A binder for this site on a PqqD family protein from Bacillota had to meet several kinds of chemistry at once. The site combined a helical face, where acidic side chains lay among aliphatic ones, with a short strand and loops that offered backbone groups for hydrogen bonding. The problem was to cover the nonpolar surface without burying polar groups unpaired. Every statement about binding below is a prediction, drawn like the structures from a computed model of the interface and not from measurement.

Target sequence: MIKKKGTFVLRQLMEDFILIPCGKTAETVNQVLTLSETAAFIYERAESAKTAEQLVRLVSREYQVDEEDVREDVEEILETLKTAGILEETEEKA

Starting nanobody (VHH) sequence: QVQLVETGGGLVQPGGSLRLSCTASGFTIIGRIMTWYRQAPGKQRELVAVIIDDGGNANYTDSVRGRFTISRDNTKNMVYLQMNSLKPEDTAVYYCNVLGSKSWGQGTQVTVSS

The predicted pose of the binder on its target:
């Protein structure tokens, strides 16, 4: 299961997608963060999709590309966001 | 033209140190999540470190935690990787990148050998 970590607000500003740190997160993260369109799409849907495989399917449908053509990109974006502490992976409760 | 150029690699003995540099051109790194990856021969490219701002928000994979430090200089549009206590297992081509990019530079070779 994938969860958002910290408190960020995602906004589209013209052609850019930005994560704005809020609350306690704004005390430690001192810049807005710019995400690619695909990274922003993944961030918004990470919790509802629950798994990397579901995110691959969602990206594939949204951008009309084969799952195999985007799998590595989706996995790399997820790994980076998790390592950065913006997303976290937890075990799903039964 | 978006480009990332890695430099600073070389041959070093186990326990030694190297500092890698990454010069970005064609875009600003300000506000961007910047990364270092590495790829050893015959293996998949793996994430090493990530930095989200110039205020010290960085994290690392377990294999390098405590030994490597990622940093950035937004005024020079550069990212760095300070590598200390190097091990033979750190031998790889090192790449910097920006989150979401499919474009990779040529990388810089790091070889740790006695």
């Amino acid at each position: 299961m994938i969860k958002k970590k910290g408190t960020f607000v995602l906004r589209q500003l013209m052609e850019d997608f930005i994560l704005i740190p809020c609350g306690k997160t704004a005390e430690t993260v001192n810049q807005v963060l710019t995400l690619s369109e695909t990274a922003a799409f993944i961030y918004e849907r990470a919790e509802s999709a629950k798994t990397a495989e579901q995110l691959v399917r969602l990206v594939s449908r949204e951008y009309q590309v084969d799952e195999e053509d985007v799998r590595e990109d989706v996995e790399e974006i997820l790994e980076t966001l998790k390592t950065a502490g913006i997303l976290e992976e937890t075990e799903e409760k039964a | 033209q978006v480009q990332l150029v890695e430099t600073g690699g070389g041959l070093v003995q186990p326990g030694g140190s190297l500092r890698l540099s990454c010069t970005a051109s064609g875009f600003t790194i300000i506000g961007r999540i910047m990364t270092w990856y590495r790829q050893a021969p015959g293996k998949q490219r793996e994430l090493v470190a990530v930095i989200i701002d110039d205020g010290g928000n960085a994290n690392y994979t377990d294999s390098v935690r405590g030994r490597f430090t990622i940093s950035r200089d937004n005024t020079k549009n550069m990212v760095y990787l300070q590598m200390n206590s190097l091990k033979p297992e750190d031998t790889a081509v090192y790449y910097c990148n920006v989150l979401g990019s499919k474009s990779w530079g040529q990388g810089t070779q790091v070889t740790v050998s006695s």

Residues are numbered sequentially along each chain, not by an antibody scheme, and all mutations were in the binder. In the starting model, binder CDR1 met the target strand at T34, CDR2 reached the T28–Q31 segment and the helix at T83 and A84, and CDR3 lay against A39, D73, I77, T80 and L81. Framework residues Y37 and L47 also met the helical face. Each design was made from and compared with the baseline, the best sequence up to that point, initially this one.

The D53V/G55D variant was dropped, being predicted to bind far worse. In CDR2, D53 had hydrogen-bonded to the backbone of target N30 and rested against Q31, while G55 only grazed N30. The variant could not be placed reliably. Valine has no side-chain group for hydrogen bonding, but the two mutations could not be judged separately.

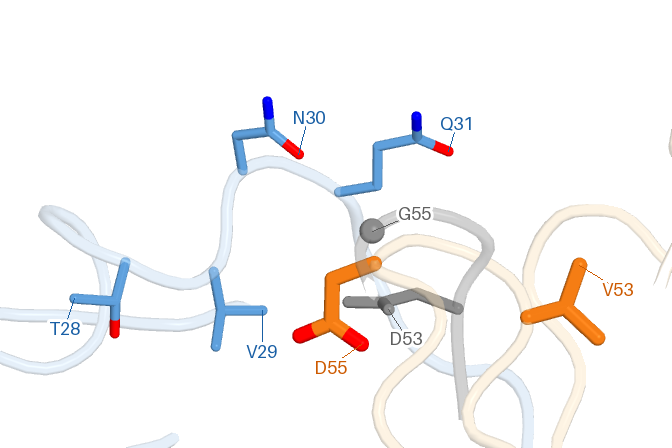
D53V/G55D near target T28, V29, N30 and Q31, with old side chains gray, new ones orange and target residues blue. In every panel, a dashed line is a polar contact in that particular model; the text counts only contacts that most of the models share.

With I33H, predicted binding deteriorated sharply relative to the baseline, and no dependable complex emerged. I33, in CDR1, had lain at the edge of target L35, T80, L81 and I86. A polar imidazole probably suited these largely aliphatic surroundings poorly.

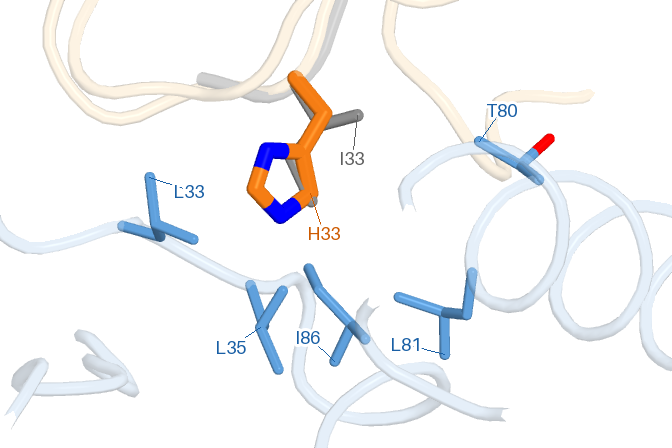
I33H laid onto the earlier design's pose, with target L33, L35, T80, L81 and I86.

Engineered into the baseline, D53Y loosened modelled binding. The tyrosine lay against target V29, Q31 and L33, and binder I33 gained contact with target L33. However, the hydrogen bond to the N30 backbone disappeared, as did that from binder N57 to the T28 backbone. Added nonpolar contact apparently did not repay the lost polar bonds.

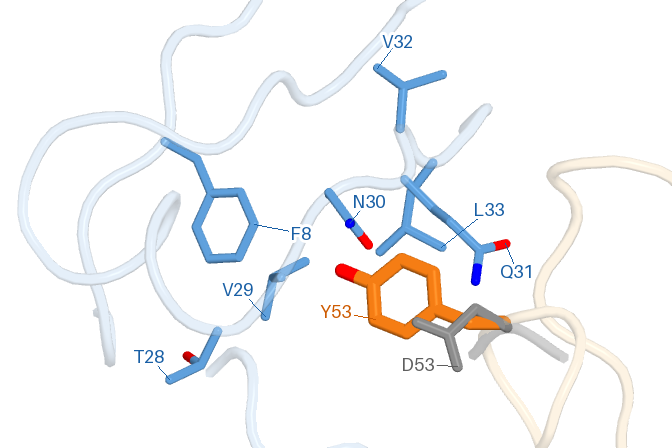
D53Y beside the target segment from T28 to L33.

The I33L variant was judged an impaired binder in the prediction. The leucine settled against target L33, whereas isoleucine had only brushed L35, T80, L81 and I86. These contacts did not explain the loss.

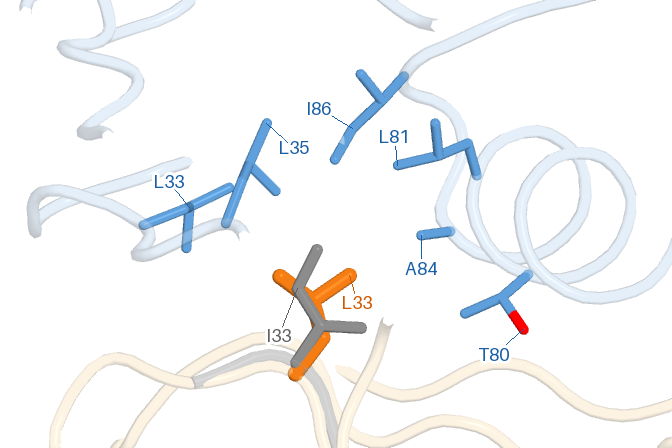
I33L among target L33, L35, T80, L81, A84 and I86.

Computed binding of the I30S/R32Y variant roughly paralleled the baseline, which was retained. In CDR1, serine gave up the faint contact of I30 with target Q31, and tyrosine leaned on target T34 as arginine had. Neither original side chain seemed essential here.

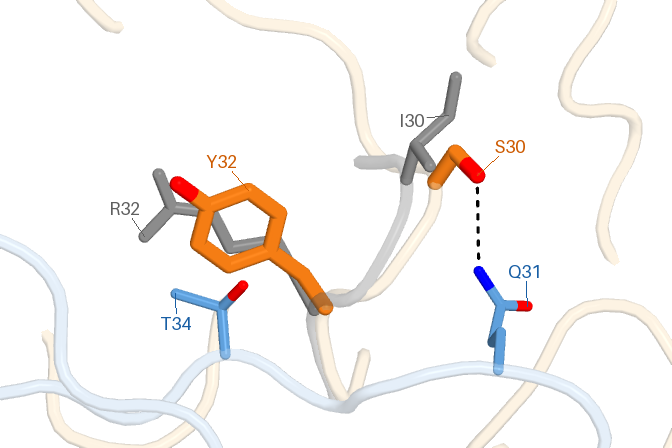
I30S/R32Y with target Q31 and T34.

The V50N/D54H variant was predicted to bind far less tightly than the baseline, and its position on the target was uncertain. In CDR2, V50 had covered target T80, T83 and A84, and D54 had made a backbone hydrogen bond to Q31. An amide over those methyl groups was a plausible liability, although the histidine may also have contributed.

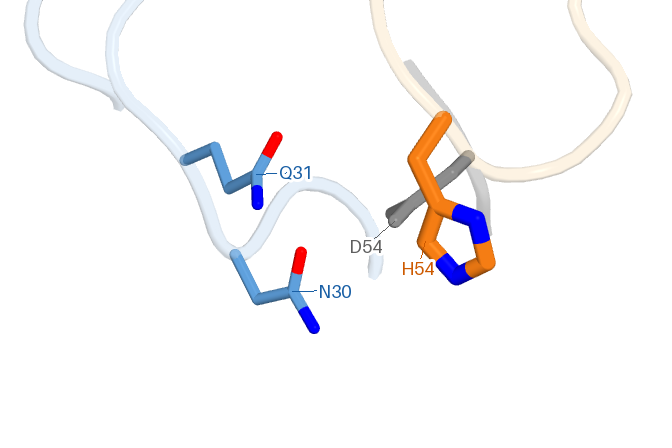
D54H, from the V50N/D54H design, with target N30 and Q31.

G100F was discarded, with much weaker predicted binding and no trustworthy model of the complex. G100, in CDR3, had just skimmed target S36 and I77. A phenyl ring may have found no room there, or the loop may have needed the backbone freedom of glycine.

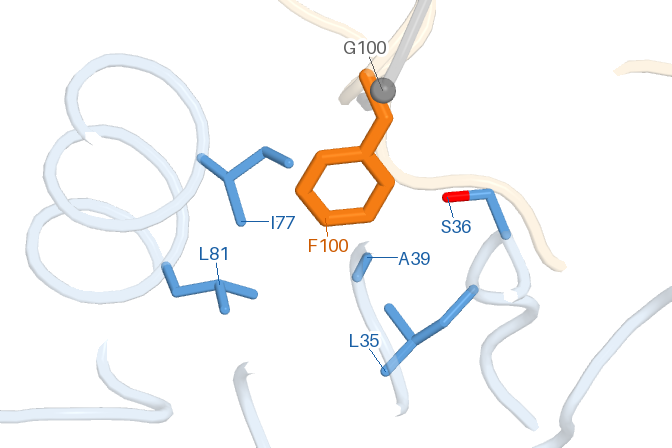
G100F near target L35, S36, A39, I77 and L81.

For G31D/L99E, computed binding fell steeply, and the variant found no convincing placement. G31 had paired backbone to backbone with target T34, while L99 in CDR3 had sat among target A39, I77, T80 and L81. Burying a carboxylate in that nonpolar patch would be costly, though this design did not isolate the effect.

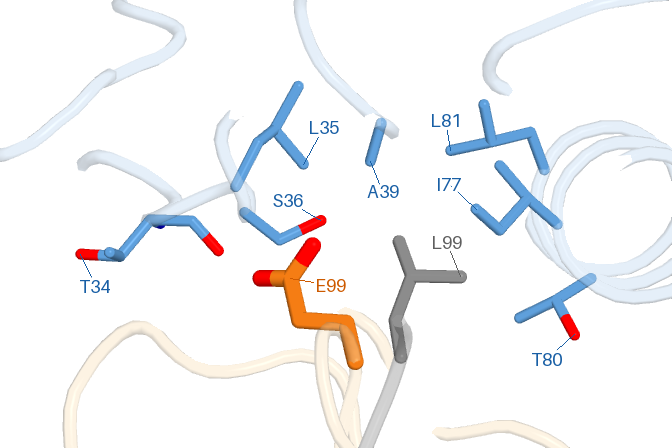
L99E, from the G31D/L99E design, laid onto the earlier pose with target L35, A39, I77, T80 and L81.

Introducing D53G/N59H weakened predicted binding. Histidine kept the contacts of N59 with target T83, including the hydrogen bond to its backbone, and extended both kinds of contact to A84. Glycine lost the bond to N30 and only skirted target Q31 and L33. As D53Y had suggested, removing the aspartate may have outweighed new contacts.

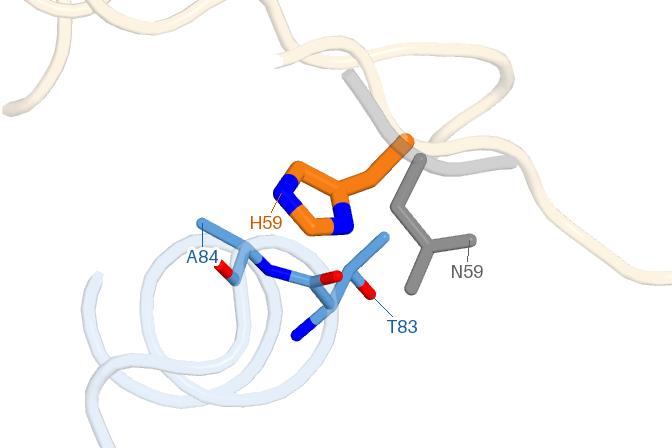
N59H, from the D53G/N59H design, with target T83 and A84.

The prediction for I52G/D53N was a severely impaired binder, without a well-defined bound arrangement. In CDR2, I52 had covered target V29 and L33, and glycine left no side chain to do so. Asparagine preserved the size of D53 but removed its charge. Either change could have mattered.

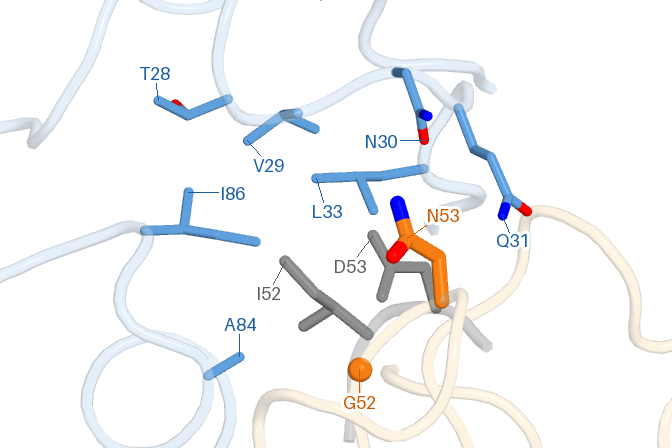
I52G/D53N with target V29, N30, Q31 and L33.

The G31T/R32Q variant outperformed the baseline in predicted binding and replaced it. T31 kept the backbone pairing with target T34, added a further hydrogen bond to that residue and lay against V32. Q32 rested on T34 as arginine had, and binder I30 gained a backbone hydrogen bond to target Q31. Threonine favors extended backbones and carries both a hydroxyl and a methyl, so it plausibly suited this strand, although it was not tested apart from R32Q.

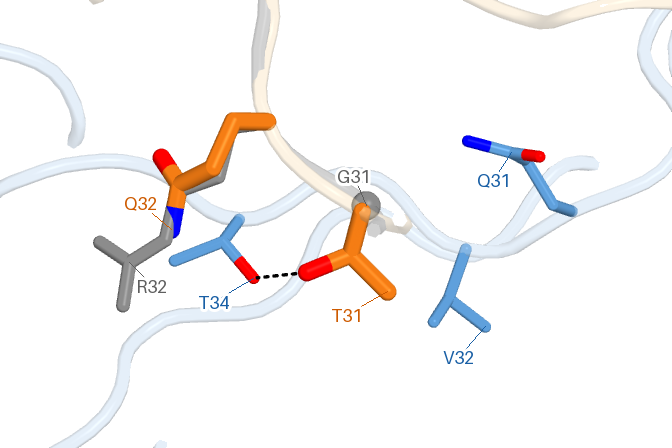
G31T/R32Q against target Q31, V32 and T34.

The I52L/G55D variant was modelled as binding more tightly than the baseline, and both mutations were carried forward. In that baseline, I52 had contacted target V29 and L33 and made a backbone hydrogen bond to Q31. Leucine instead spanned target L33 and A84, perhaps fitting better between strand and helix. D55 only grazed N30, like the glycine before it. Its presence here suggested that G55D alone had not caused the earlier D53V/G55D loss.

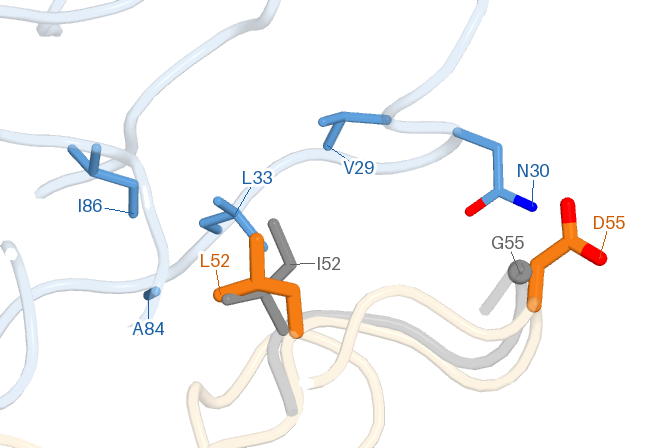
I52L/G55D with target V29, N30, L33, A84 and I86.

D54E was kept as the new baseline, being predicted to bind better. By this stage D54 had no persistent contact with the target, and glutamate made none either, while binder L52 lost its contact with target A84. The contacts offered no explanation for the gain.

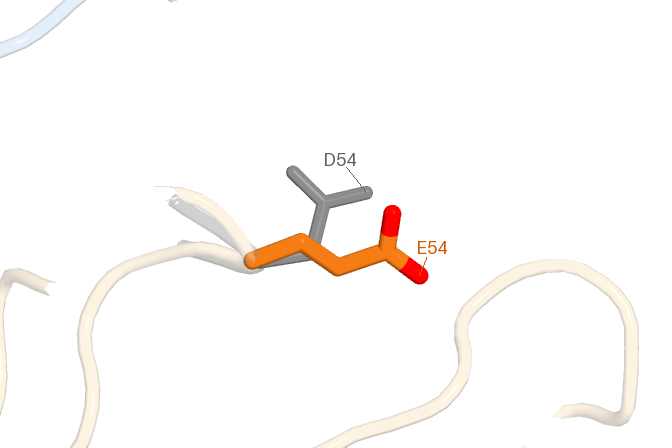
D54E, with no target residue close enough to be drawn.

With I30S/T31G, modelled binding deteriorated. Glycine retained the backbone pairing with target T34 but lost the additional hydrogen bond and the contact with V32. Serine lost the backbone bond of I30 to target Q31. Since I30S had been tolerated alongside R32Y, removal of the threonine was the likelier cause, though the background had since changed.

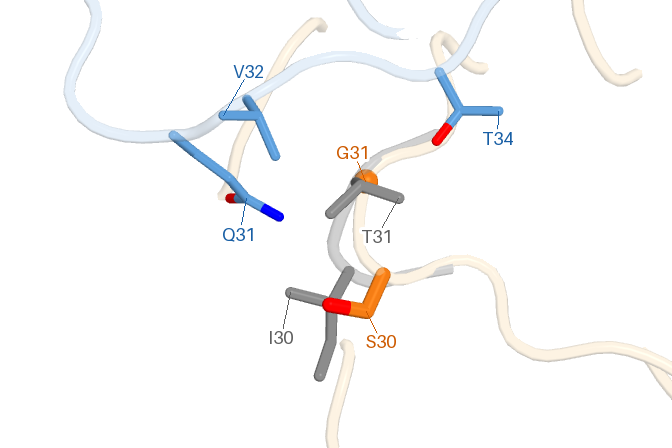
I30S/T31G with target Q31, V32 and T34.

Built into the baseline, L99F/G100H greatly loosened predicted binding. Phenylalanine kept the leucine's partners and added target L35. Histidine hydrogen-bonded to target S36 and D73 and also pressed against T38 and I77, while binder D53 gained contact with target Q31. However, the salt bridges that framework R45 had been making to target E72 and E76 were lost, and binder K102 no longer lay against D73. The bulkier CDR3 may have shifted the binder away from the acidic end of the helix.

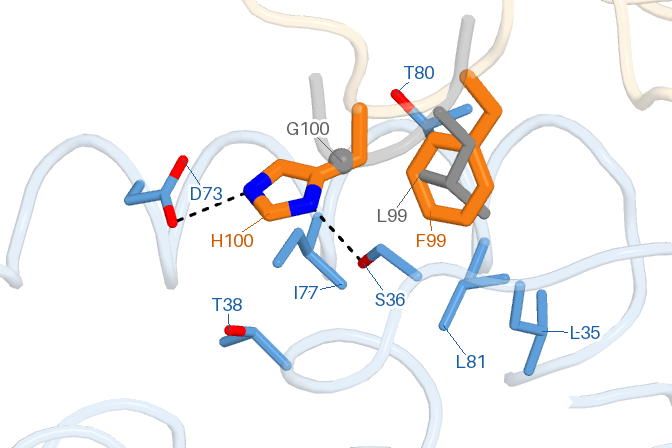
L99F/G100H among target L35, S36, T38, D73, I77, T80 and L81.

The computed verdict on L52R/D53Y was a greatly impaired binder that could not be positioned with confidence. L52 had lain against target L33, whereas D53 now only bordered T28 through Q31. The design probably brought a charge onto nonpolar surface, and it also repeated a mutation that had been unfavorable alone.

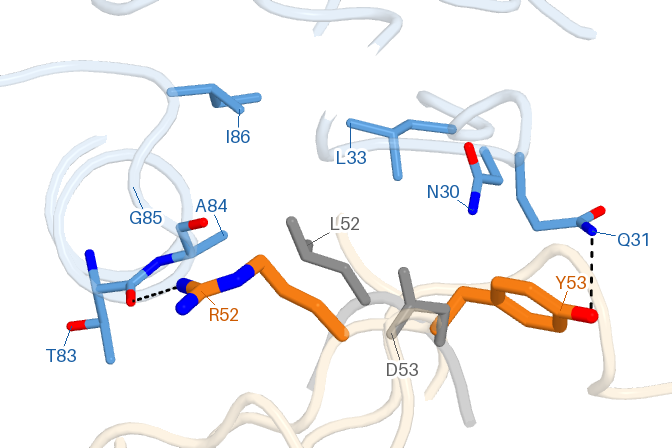
L52R/D53Y near target N30, Q31, L33, T83, A84 and I86.

Predicted binding of the T31A/L99P variant fell far short of the baseline, and its bound geometry remained unresolved. Alanine lacked the hydroxyl that T31 offered target T34. Proline would constrain CDR3 and could hardly fill the space of L99 among target A39, I77, T80 and L81. The share of each mutation was unknown.

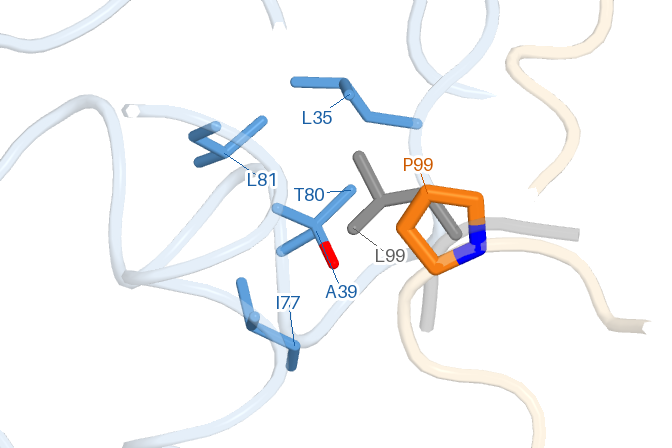
L99P, from the T31A/L99P design, with target L35, A39, I77, T80 and L81.

The I30R/L52V variant was expected to bind less tightly than the baseline. Arginine kept the backbone hydrogen bond to target Q31, and valine contacted target L33 and A84. Binder D53 gained contact with Q31, but L99 lost target A39. The shorter valine may have altered how the binder was seated, although the contacts gave no clear cause.

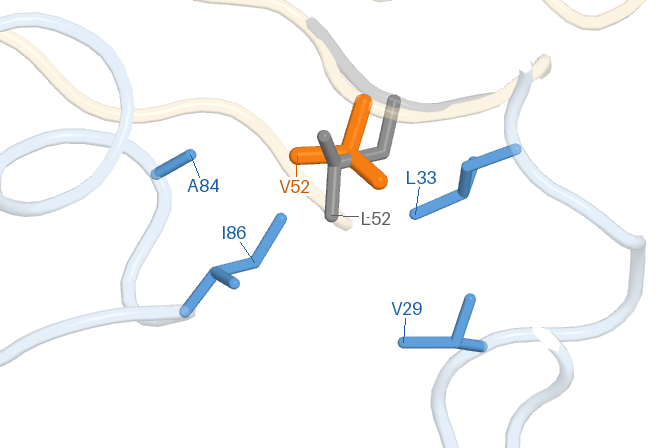
L52V, from the I30R/L52V design, with target V29, L33, A84 and I86.

I33L, applied to the current baseline, was dropped with far worse predicted binding. Here isoleucine had rested on target L33, and leucine left it to hover near L81, A84 and I86. New contacts of binder L52 with A84, D53 with Q31 and D55 with N30, the last a hydrogen bond, did not compensate. Leucine had thus been unfavorable both when gaining and when losing contact with target L33, which suggested that the β-branched shape of isoleucine mattered, perhaps in supporting CDR1.

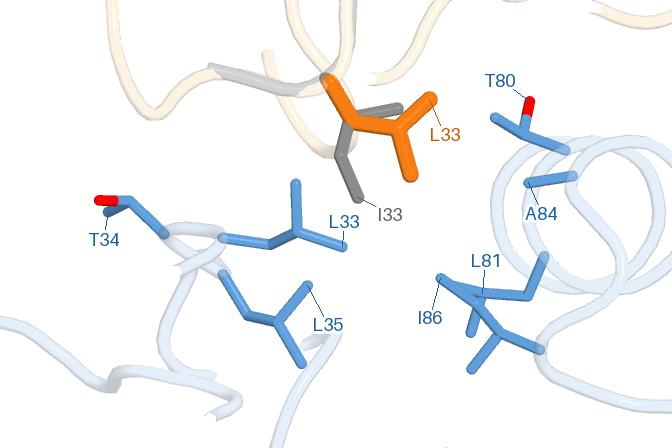
I33L with target L33, T34, L35, L81, A84 and I86.

The best design overall was G31T/R32Q/I52L/D54E/G55D. It was predicted to bind far better than the starting nanobody, and its interface was modelled with confidence.

Final sequence: QVQLVETGGGLVQPGGSLRLSCTASGFTIITQIMTWYRQAPGKQRELVAVILDEDGNANYTDSVRGRFTISRDNTKNMVYLQMNSLKPEDTAVYYCNVLGSKSWGQGTQVTVSS

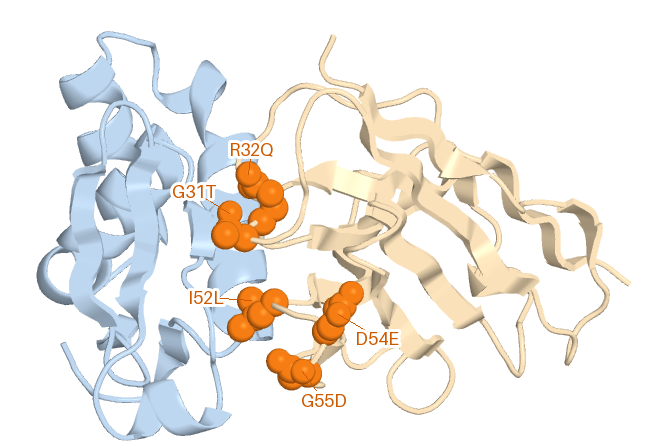
The final complex, with the target pale blue, the binder pale orange and side chains that differ from the start as orange spheres.

Taken together, the predictions favored a binder that paired with the target strand and covered the neighboring helix with moderately sized aliphatic side chains. Along the strand, they favored threonine at binder position 31, bonding to target T34 and touching V32, supported by a backbone bond from position 30 to Q31. Position 32 accommodated several side chains. The preferred nonpolar set was isoleucine at 33 and leucine at 52 against target L33, valine at 50 over T80, T83 and A84, and leucine at 99 among A39, I77, T80 and L81, with glycine beside it at 100.

Around this core, the best model retained salt bridges from binder R45 to target E72 and E76 and from K102 to D73, hydrogen bonds from Y37, N57 and N59 to target T80, T28 and T83 respectively, and L47 against the helix. Of these, only N59 was varied. Acidic residues at binder positions 53 to 55 were part of the favored CDR2, despite little direct contact in the final model. The predictions argued against replacing D53 or I33, adding bulk at 100, and placing polar or charged groups at 50, 52 or 99, although the evidence at those three positions came from paired mutations. Extra contacts were not in themselves favorable, particularly when existing hydrogen bonds or salt bridges were lost in exchange.